A nanobody against a DUF493 family protein

The starting design is a nanobody (VHH) that sits across the strands of its target, a DUF493 family protein, using all three CDR loops and part of its framework. Every structure and binding effect here is computed rather than measured, and may be mistaken.

Target sequence: MREIDFSEAQKDGKGFQFPGEFEITAIGNANAGLDKHVPVLLHRIGLEVLHETLSTKLTPAGNYQSVTVSFIAQTREKYLEAHSTLRADANIRFTM

Starting nanobody: QWQLVESGGGLVQAGGSLRLSCTASGRIDSEVWAGWYRQTAGNEREWVAFIDFDGNTNYADSVKGRFTISRDNAKNTVYLQMNSLKPEDTAVYYCARVVFDDDSKKVTDYWGQGTPVTVSS

The predicted pose of the binder on its target:
């Protein structure tokens, strides 16, 4: 069961509400298993990963892979930590 | 649609410098990063450097402190400044420009033709 109750979300003045469900896309090296690695990185920092939302695509030349997945963040700090953690990985070049 | 034109390669003595350029023939919307790779015969392509949309850069350990990636958005050009060149830097250098469409979730990579760099001892 998902533990998030959106009715208790705290407004932050930028339109984001916490706790909340957020989507992140990581793009990096195709041969690095990012589809398995990204969820592990997010879980390692304590985020609830919605594995059923996971999708991945390859570039036409096959050199890069995008991984899109949703997660629950309780605070803005945890939301930002998702991005910084993924961007610190050697095989991830960009997140948005 | 876009074509990437690489230039600036050639023959140089060890210790010398070259600046590679990667110019797009048109404006690239939704570019998320650009990078340089290199390849020697019979080996897999090796990543060298990248610069992302926000201007963050990173480098392979073998080139840190010697190579600098930069971008001139007005010219649709990405540069690789290569200083203190060594014979082991001899390779064909490839530029890559990567585009991501957040609406469709499509990611596309565009590659230049390759520019040879030879560093003689």
């Amino acid at each position: 069961m998902r533990e998030i109750d959106f009715s208790e979300a705290q407004k932050d003045g930028k339109g984001f509400q916490f706790p909340g469900e957020f989507e992140i896309t990581a793009i990096g090296n195709a041969n690095a298993g990012l589809d398995k690695h990204v969820p592990v990185l997010l879980h390692r920092i304590g985020l609830e990963v919605l594995h059923e939302t996971l999708s991945t695509k390859l570039t036409p030349a096959g050199n890069y892979q995008s991984v899109t997945v949703s997660f629950i963040a309780q605070t803005r700090e945890k939301y930002l930590e998702a991005h910084s953690t993924l961007r610190a990985d050697a095989n991830i070049r960009f997140t948005m | 649609q876009w074509q990437l034109v690489e230039s600036g390669g050639g023959l140089v003595q060890a210790g010398g410098s070259l600046r590679l350029s990667c110019t797009a023939s048109g404006r690239i919307d939704s570019e998320v990063w650009a990078g340089w790779y290199r390849q020697t015969a019979g080996n897999e392509r090796e990543w060298v450097a990248f610069i992302d949309f926000d201007g963050n850069t990173n480098y392979a350990d073998s080139v840190k402190g010697r190579f600098t990636i930069s971008r001139d958005n007005a010219k649709n050009t990405v540069y690789l400044q290569m200083n203190s060149l060594k014979p082991e830097d001899t390779a064909v250098y490839y530029c890559a420009r990567v585009v991501f469409d957040d609406d469709s979730k499509k990611v596309t990579d565009y590659w230049g033709q390759g520019t040879p760099v030879t560093v003689s001892s």

Numbering is sequential along each chain and follows no antibody scheme. The binder's CDR1 and CDR2 gather around target Arg93 and Phe94, while CDR3 stretches from target Glu23 and Met96, over Ile27, to Asn63 and Tyr64. Each step modifies the best design so far, called the reference, and is judged against it.

Where Trp33→Phe is made in CDR1, predicted affinity climbs sharply. The tryptophan lies against target Ile27, Tyr64, Arg93 and Phe94, and phenylalanine keeps the first three. Binder Val32 now reaches target Ile27, while binder Asp109 gains contact with target Ala61 and loses its hydrogen bond to Asn63. The smaller ring may let the surfaces settle together more comfortably. This design becomes the reference.

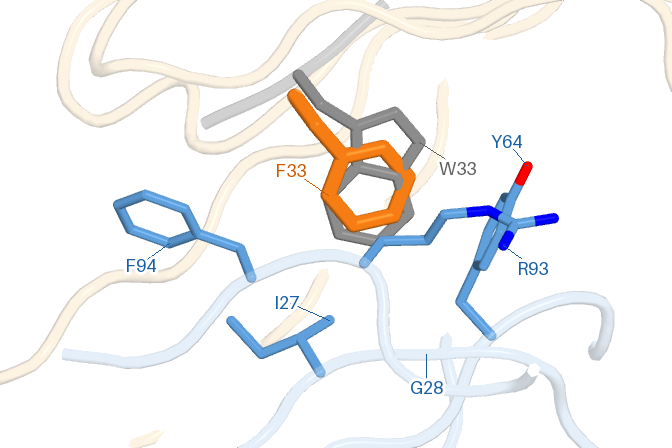
Trp33→Phe, with the old side chain in gray, the new in orange, and target residues including Ile27, Tyr64, Arg93 and Phe94 in blue. Here and below, any dashes link polar atoms that lie close in one sampled model; some don't hold up in repeat predictions, and the text doesn't count them.

With Phe100→Ile in CDR3, modelled binding weakens greatly. The ring spans target Thr25, Ile27, Ser66 and Met96, whereas isoleucine reaches only Ile27 and Met96. Both side chains are hydrophobic, so the breadth of the ring probably matters. Phe100 stays.

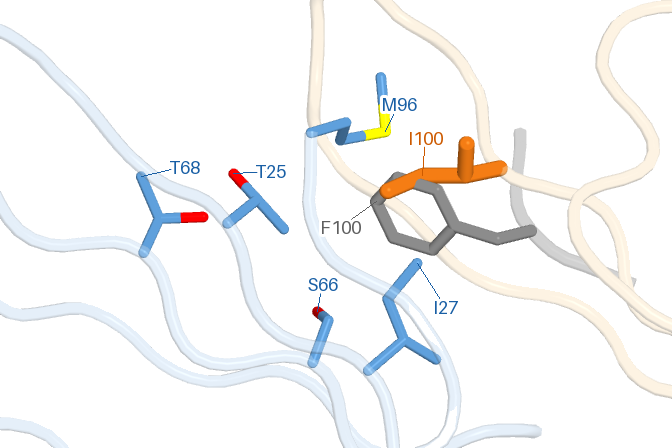
Phe100→Ile beside target Thr25, Ile27, Ser66 and Met96.

The combination of Phe53→Ile, Asp54→Tyr, Asn56→Tyr and Val107→Ile seems to help predicted binding. In CDR2, positions 53 and 54 remain against target Phe94, although 54 gives up a salt bridge to target Arg87. Position 56 goes from grazing that arginine to grazing target Arg2. In CDR3, position 107 trades target Leu58 for Ile27, and elsewhere binder Phe33 gains target Phe94. Better cover of hydrophobic surface is plausible, but this step cannot divide the credit. All four substitutions enter the reference.

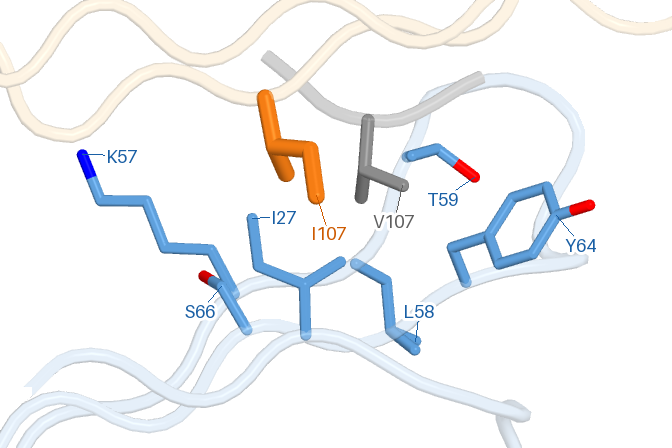
Val107→Ile among target Ile27, Lys57, Leu58, Thr59 and Ser66.

Where Tyr54→Asp, Tyr56→Arg, Asp102→Tyr and Ser104→Thr are made, computed affinity drops steeply. Asp54 recovers the salt bridge to target Arg87, but both it and binder Phe33 leave target Phe94. Arg56 also brings a positive charge close to that same arginine. New hydrogen bonds, from Tyr102 to target Glu23 and through the backbone between Thr104 and target Lys57, apparently cannot compensate. The reference stands.

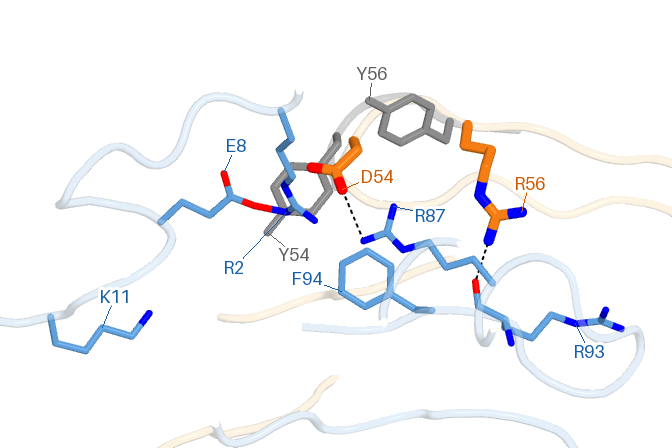
Tyr54→Asp and Tyr56→Arg near target Arg2, Arg87, Arg93 and Phe94.

With Val32→Leu, Phe33→Ile, Phe50→Tyr and Lys106→Val, binding is predicted to be much weaker. In the reference, the first three positions together cover target Ile27, Tyr64, Arg93 and Phe94, while Lys106 has no lasting partner. The variant cannot be placed reliably on the target, so its contacts are unknown. Loss of the ring at 33 is one possible cause, and the set is dropped.

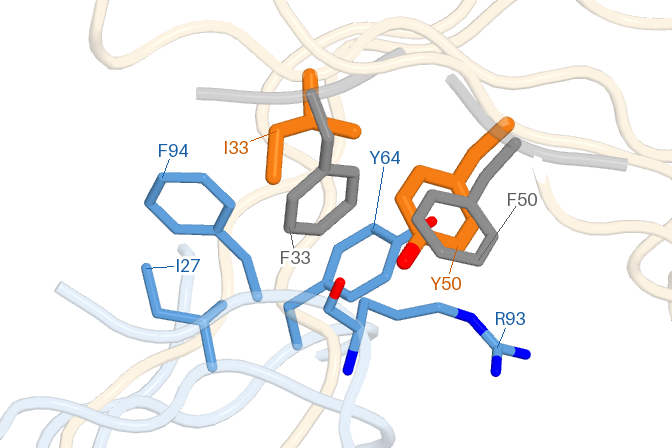
Phe33→Ile and Phe50→Tyr laid onto the reference pose, beside target Ile27, Tyr64, Arg93 and Phe94.

Asp102→Tyr alone appears to hurt modelled binding. The aspartate touches target Met96 and sits near target Glu23, a like charge. Tyrosine removes that apparent repulsion and hydrogen-bonds to the glutamate, but leaves the methionine. The contacts do not clearly explain the loss, which cautions against assuming that every like-charge pair needs repair. Asp102 remains.

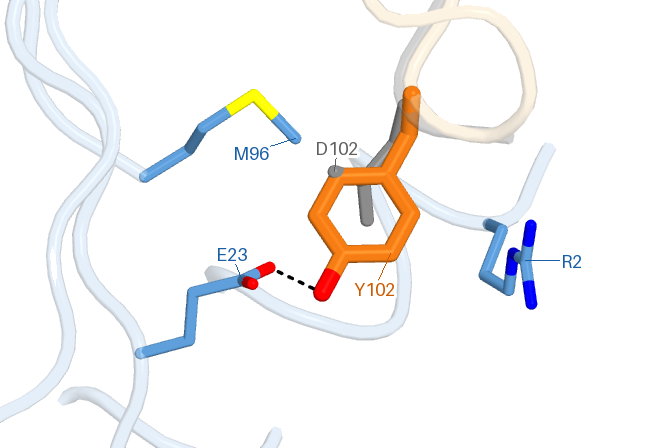
Asp102→Tyr near target Arg2, Glu23 and Met96.

Where Tyr54→Asp is made by itself, expected affinity falls a long way. The salt bridge to target Arg87 returns, but the pose shifts, and binder positions 54 and 33 both lose target Phe94. This isolates the value of Tyr54, which stays. Aromatic packing seems worth more here than an ion pair, whose partners must shed favorable contacts with water to meet.

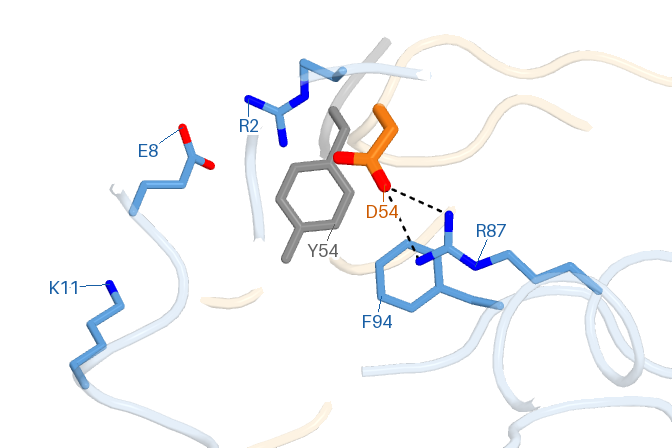
Tyr54→Asp beside target Arg87 and Phe94.

With Val98→Ser in CDR3, computed binding weakens severely. Valine rests against target Tyr64, and the serine variant yields no trustworthy arrangement of the complex. A smaller, polar side chain may remove support for that ring or unsettle the base of the loop. Val98 is kept.

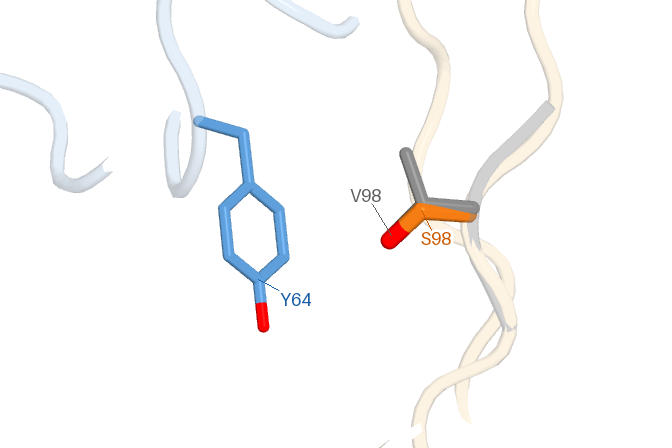
Val98→Ser laid onto the reference pose, next to target Tyr64.

Together, Tyr54→Phe, Asp102→Ile, Ser104→Thr and Ile107→Leu seem to hurt predicted binding. Phe54 keeps target Phe94 and adds Asp5, Ile102 keeps target Met96, and Thr104 only brushes target Lys57, as serine does. Leu107 exchanges target Lys57 for Tyr64 and Gln65. Nothing in these contacts identifies the cause, and the reference is unchanged.

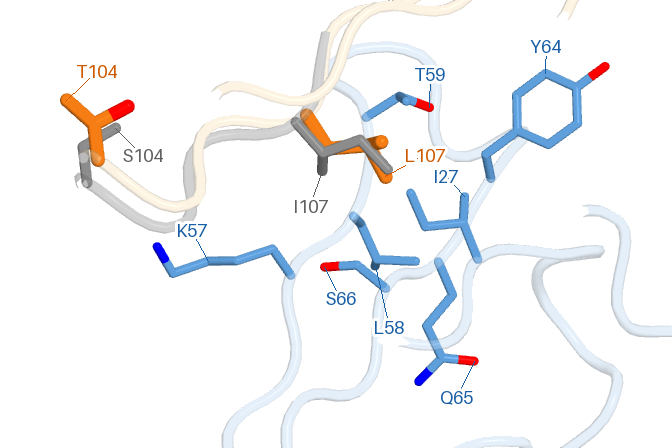
Ile107→Leu and Ser104→Thr near target Ile27, Lys57, Tyr64 and Gln65.

Where Phe100→Tyr is made, modelled affinity declines. Tyrosine hydrogen-bonds to target Thr25 and still covers Thr25, Ile27 and Met96, but loses Ser66. The bond may not repay the cost of taking a hydroxyl out of water. The penalty is milder than with isoleucine, consistent with a site that prefers a plain ring. Phe100 stays.

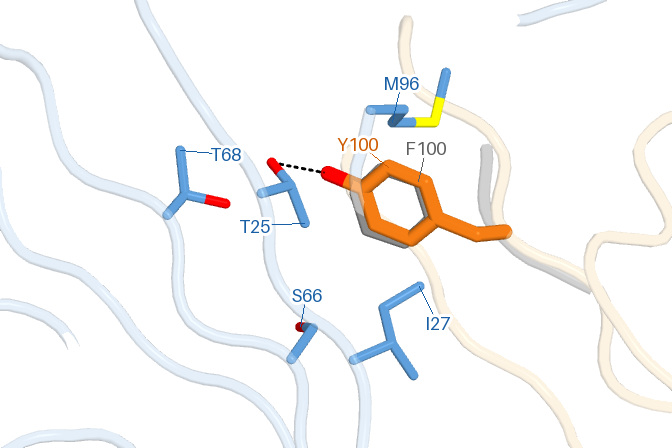
Phe100→Tyr beside target Thr25, Ile27, Ser66 and Met96.

With Asp29→Pro, Tyr54→Asp, Asp102→Tyr and Lys105→Arg, predicted binding weakens sharply. Position 29 has no stable target contact before or after. Asp54 only skims target Arg87 and Phe94, Tyr102 trades target Met96 for a hydrogen bond to Glu23, and Arg105 preserves the salt bridge to that glutamate. The substitutions at 54 and 102 are each unfavorable alone, so little can be inferred about the other two. None is retained.

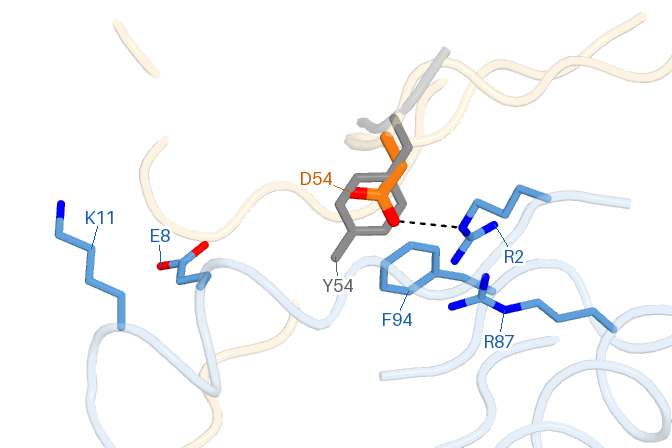
Tyr54→Asp with target Arg2, Arg87 and Phe94 nearby.

The pair Lys106→Asp and Ile107→Leu appears to help computed binding. Lys106 has no steady partner, whereas aspartate forms a salt bridge with target Lys57. Leu107 keeps target Ile27, Lys57, Thr59 and Ser66 and adds Tyr64 and Gln65. Binder Lys105 also gains a backbone hydrogen bond with target Lys57. Complementary charge and wider packing may both contribute, though neither substitution is tested alone. Both join the reference.

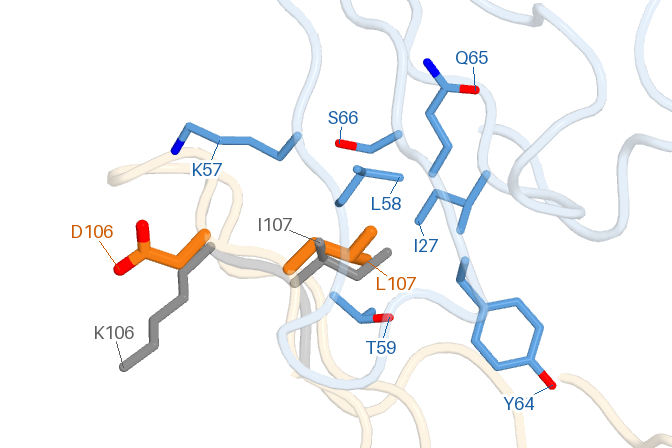
Ile107→Leu and Lys106→Asp among target Ile27, Lys57, Thr59, Tyr64 and Gln65.

Where Phe100→Tyr, Asp102→Phe, Lys105→Arg and Leu107→Ile are made, expected affinity falls. Tyr100 again loses target Ser66, while Phe102 holds target Met96. Arg105 and Ile107 both let go of target Lys57, although binder Ser104 picks up a backbone hydrogen bond to it. Tyr100 is a likely contributor, given its earlier result alone. The reference stands.

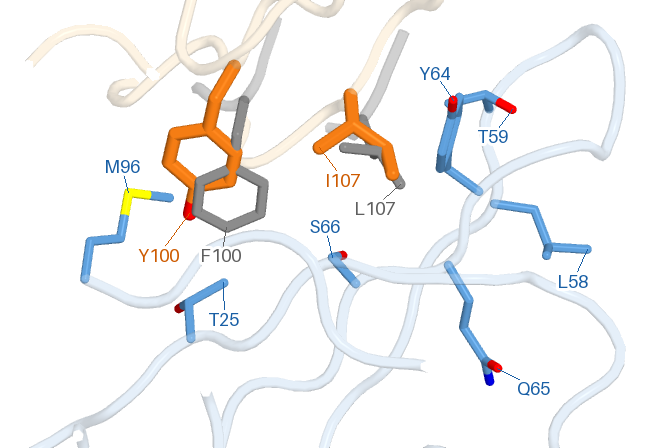
Leu107→Ile and Phe100→Tyr near target Thr25, Leu58, Tyr64, Ser66 and Met96.

With Tyr54→Asp, Thr57→Ile, Lys105→Arg and Asp109→Glu, modelled binding weakens greatly. Asp54 once more exchanges target Phe94 for Arg87, and binder position 57 makes no stable contact either way. Arg105 adds target Ser55 and Thr68, and Glu109 preserves the hydrogen bonds to target Thr59 and Asn63. However, binder Leu107 loses target Lys57 and binder Trp111 loses target Asn63. Asp54 could explain the drop by itself, leaving the others unresolved. All four are discarded.

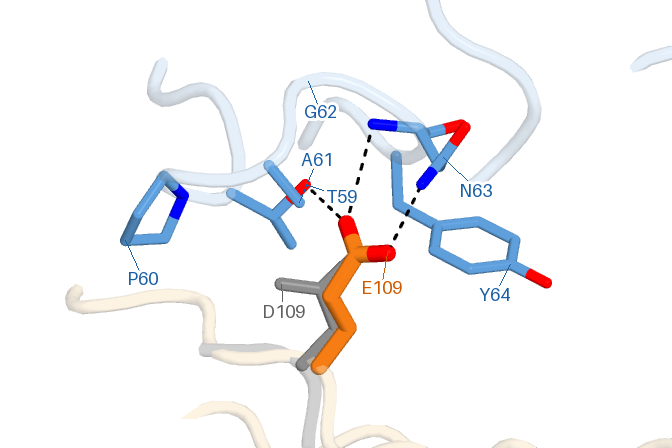
Asp109→Glu beside target Thr59, Ala61, Asn63 and Tyr64.

Asp109→Leu seems to hurt predicted binding badly. In the reference, the aspartate hydrogen-bonds to target Thr59 and Asn63 and lies against Tyr64. No dependable pose emerges with leucine. Its side chain has a similar branched shape but cannot accept hydrogen bonds, which suggests that polar contacts anchor this end of CDR3. Asp109 remains.

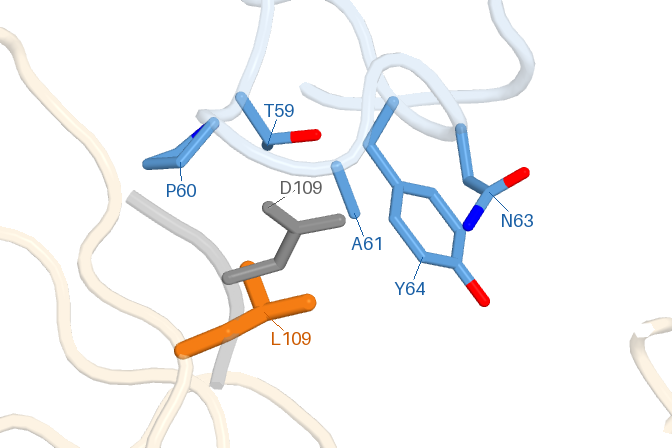
Asp109→Leu laid onto the reference pose, near target Thr59, Asn63 and Tyr64.

Where Val32→Trp, Ile53→Tyr, Asp106→Asn and Asp109→Ser are made, computed affinity plunges. The variant's placement is too uncertain to read contacts from. Larger side chains at 32 and 53 could crowd target Phe94, asparagine lacks the charge for a salt bridge to target Lys57, and serine may be too short to span target Thr59 and Asn63. Any of these could contribute, and none is carried forward.

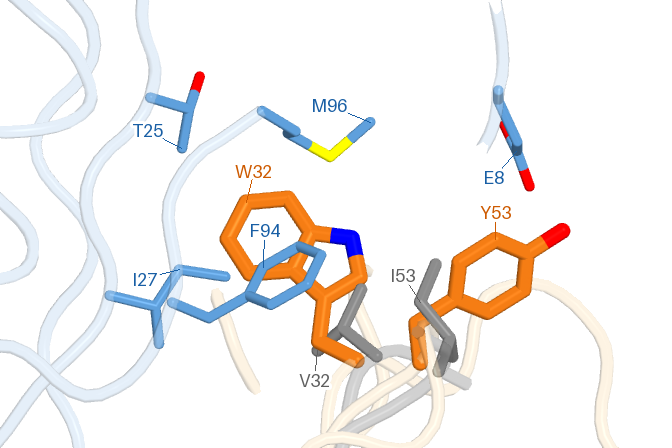
Val32→Trp and Ile53→Tyr laid onto the reference pose, near target Ile27, Phe94 and Met96.

With Tyr56→Glu and Lys105→Glu, predicted binding weakens. Position 56 trades contact with target Arg2 for a salt bridge to Arg87. Position 105 gains a hydrogen bond to target Ser55 but loses its salt bridge to Glu23. Binder Leu107 also leaves target Lys57, and binder Asp109 loses its hydrogen bond to target Thr59. The losses along CDR3 may outweigh the new ion pair, and the reference is kept.

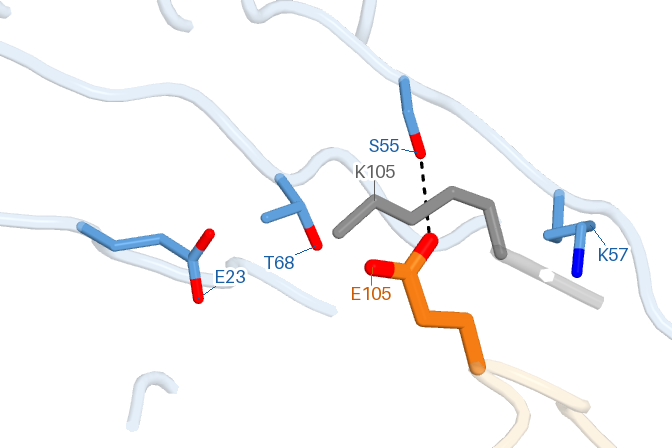
Lys105→Glu among target Glu23, Ser55, Lys57 and Thr68.

The best design overall carries Trp33→Phe, Phe53→Ile, Asp54→Tyr, Asn56→Tyr, Lys106→Asp and Val107→Leu. Its interface is modelled with confidence, and it is predicted to bind far better than the starting nanobody.

Final sequence: QWQLVESGGGLVQAGGSLRLSCTASGRIDSEVFAGWYRQTAGNEREWVAFIDIYGYTNYADSVKGRFTISRDNAKNTVYLQMNSLKPEDTAVYYCARVVFDDDSKDLTDYWGQGTPVTVSS

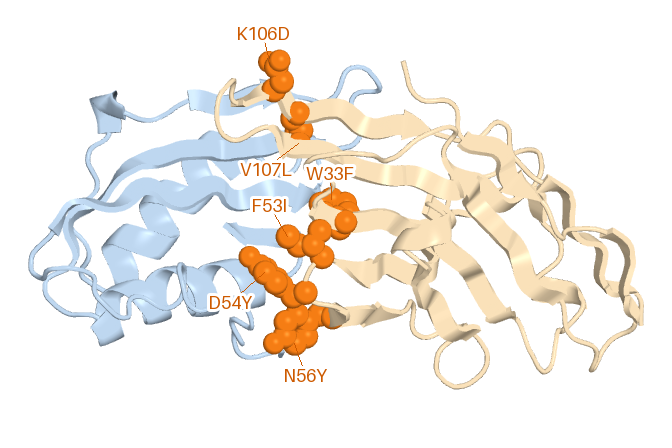
The whole final complex, with the target in pale blue, the binder in pale orange and side chains that differ from the start as orange spheres.

For this target, the predictions favor well-fitted hydrophobic cover over its Ile27, Tyr64, Phe94 and Met96. On the binder, single substitutions support phenylalanine over tryptophan at 33, tyrosine over aspartate at 54, valine over serine at 98, and phenylalanine over isoleucine or tyrosine at 100. Ile53, Tyr56 and Leu107 are supported only as members of groups.

Around that core, the predictions favor matched polar groups: binder Asp109 facing target Thr59 and Asn63 and, less certainly, binder Lys105 facing target Glu23 and binder Asp106 facing target Lys57. They argue against making position 109 hydrophobic, replacing Asp102 with tyrosine to relieve a like charge, or giving up the ring at 54 for a salt bridge to target Arg87.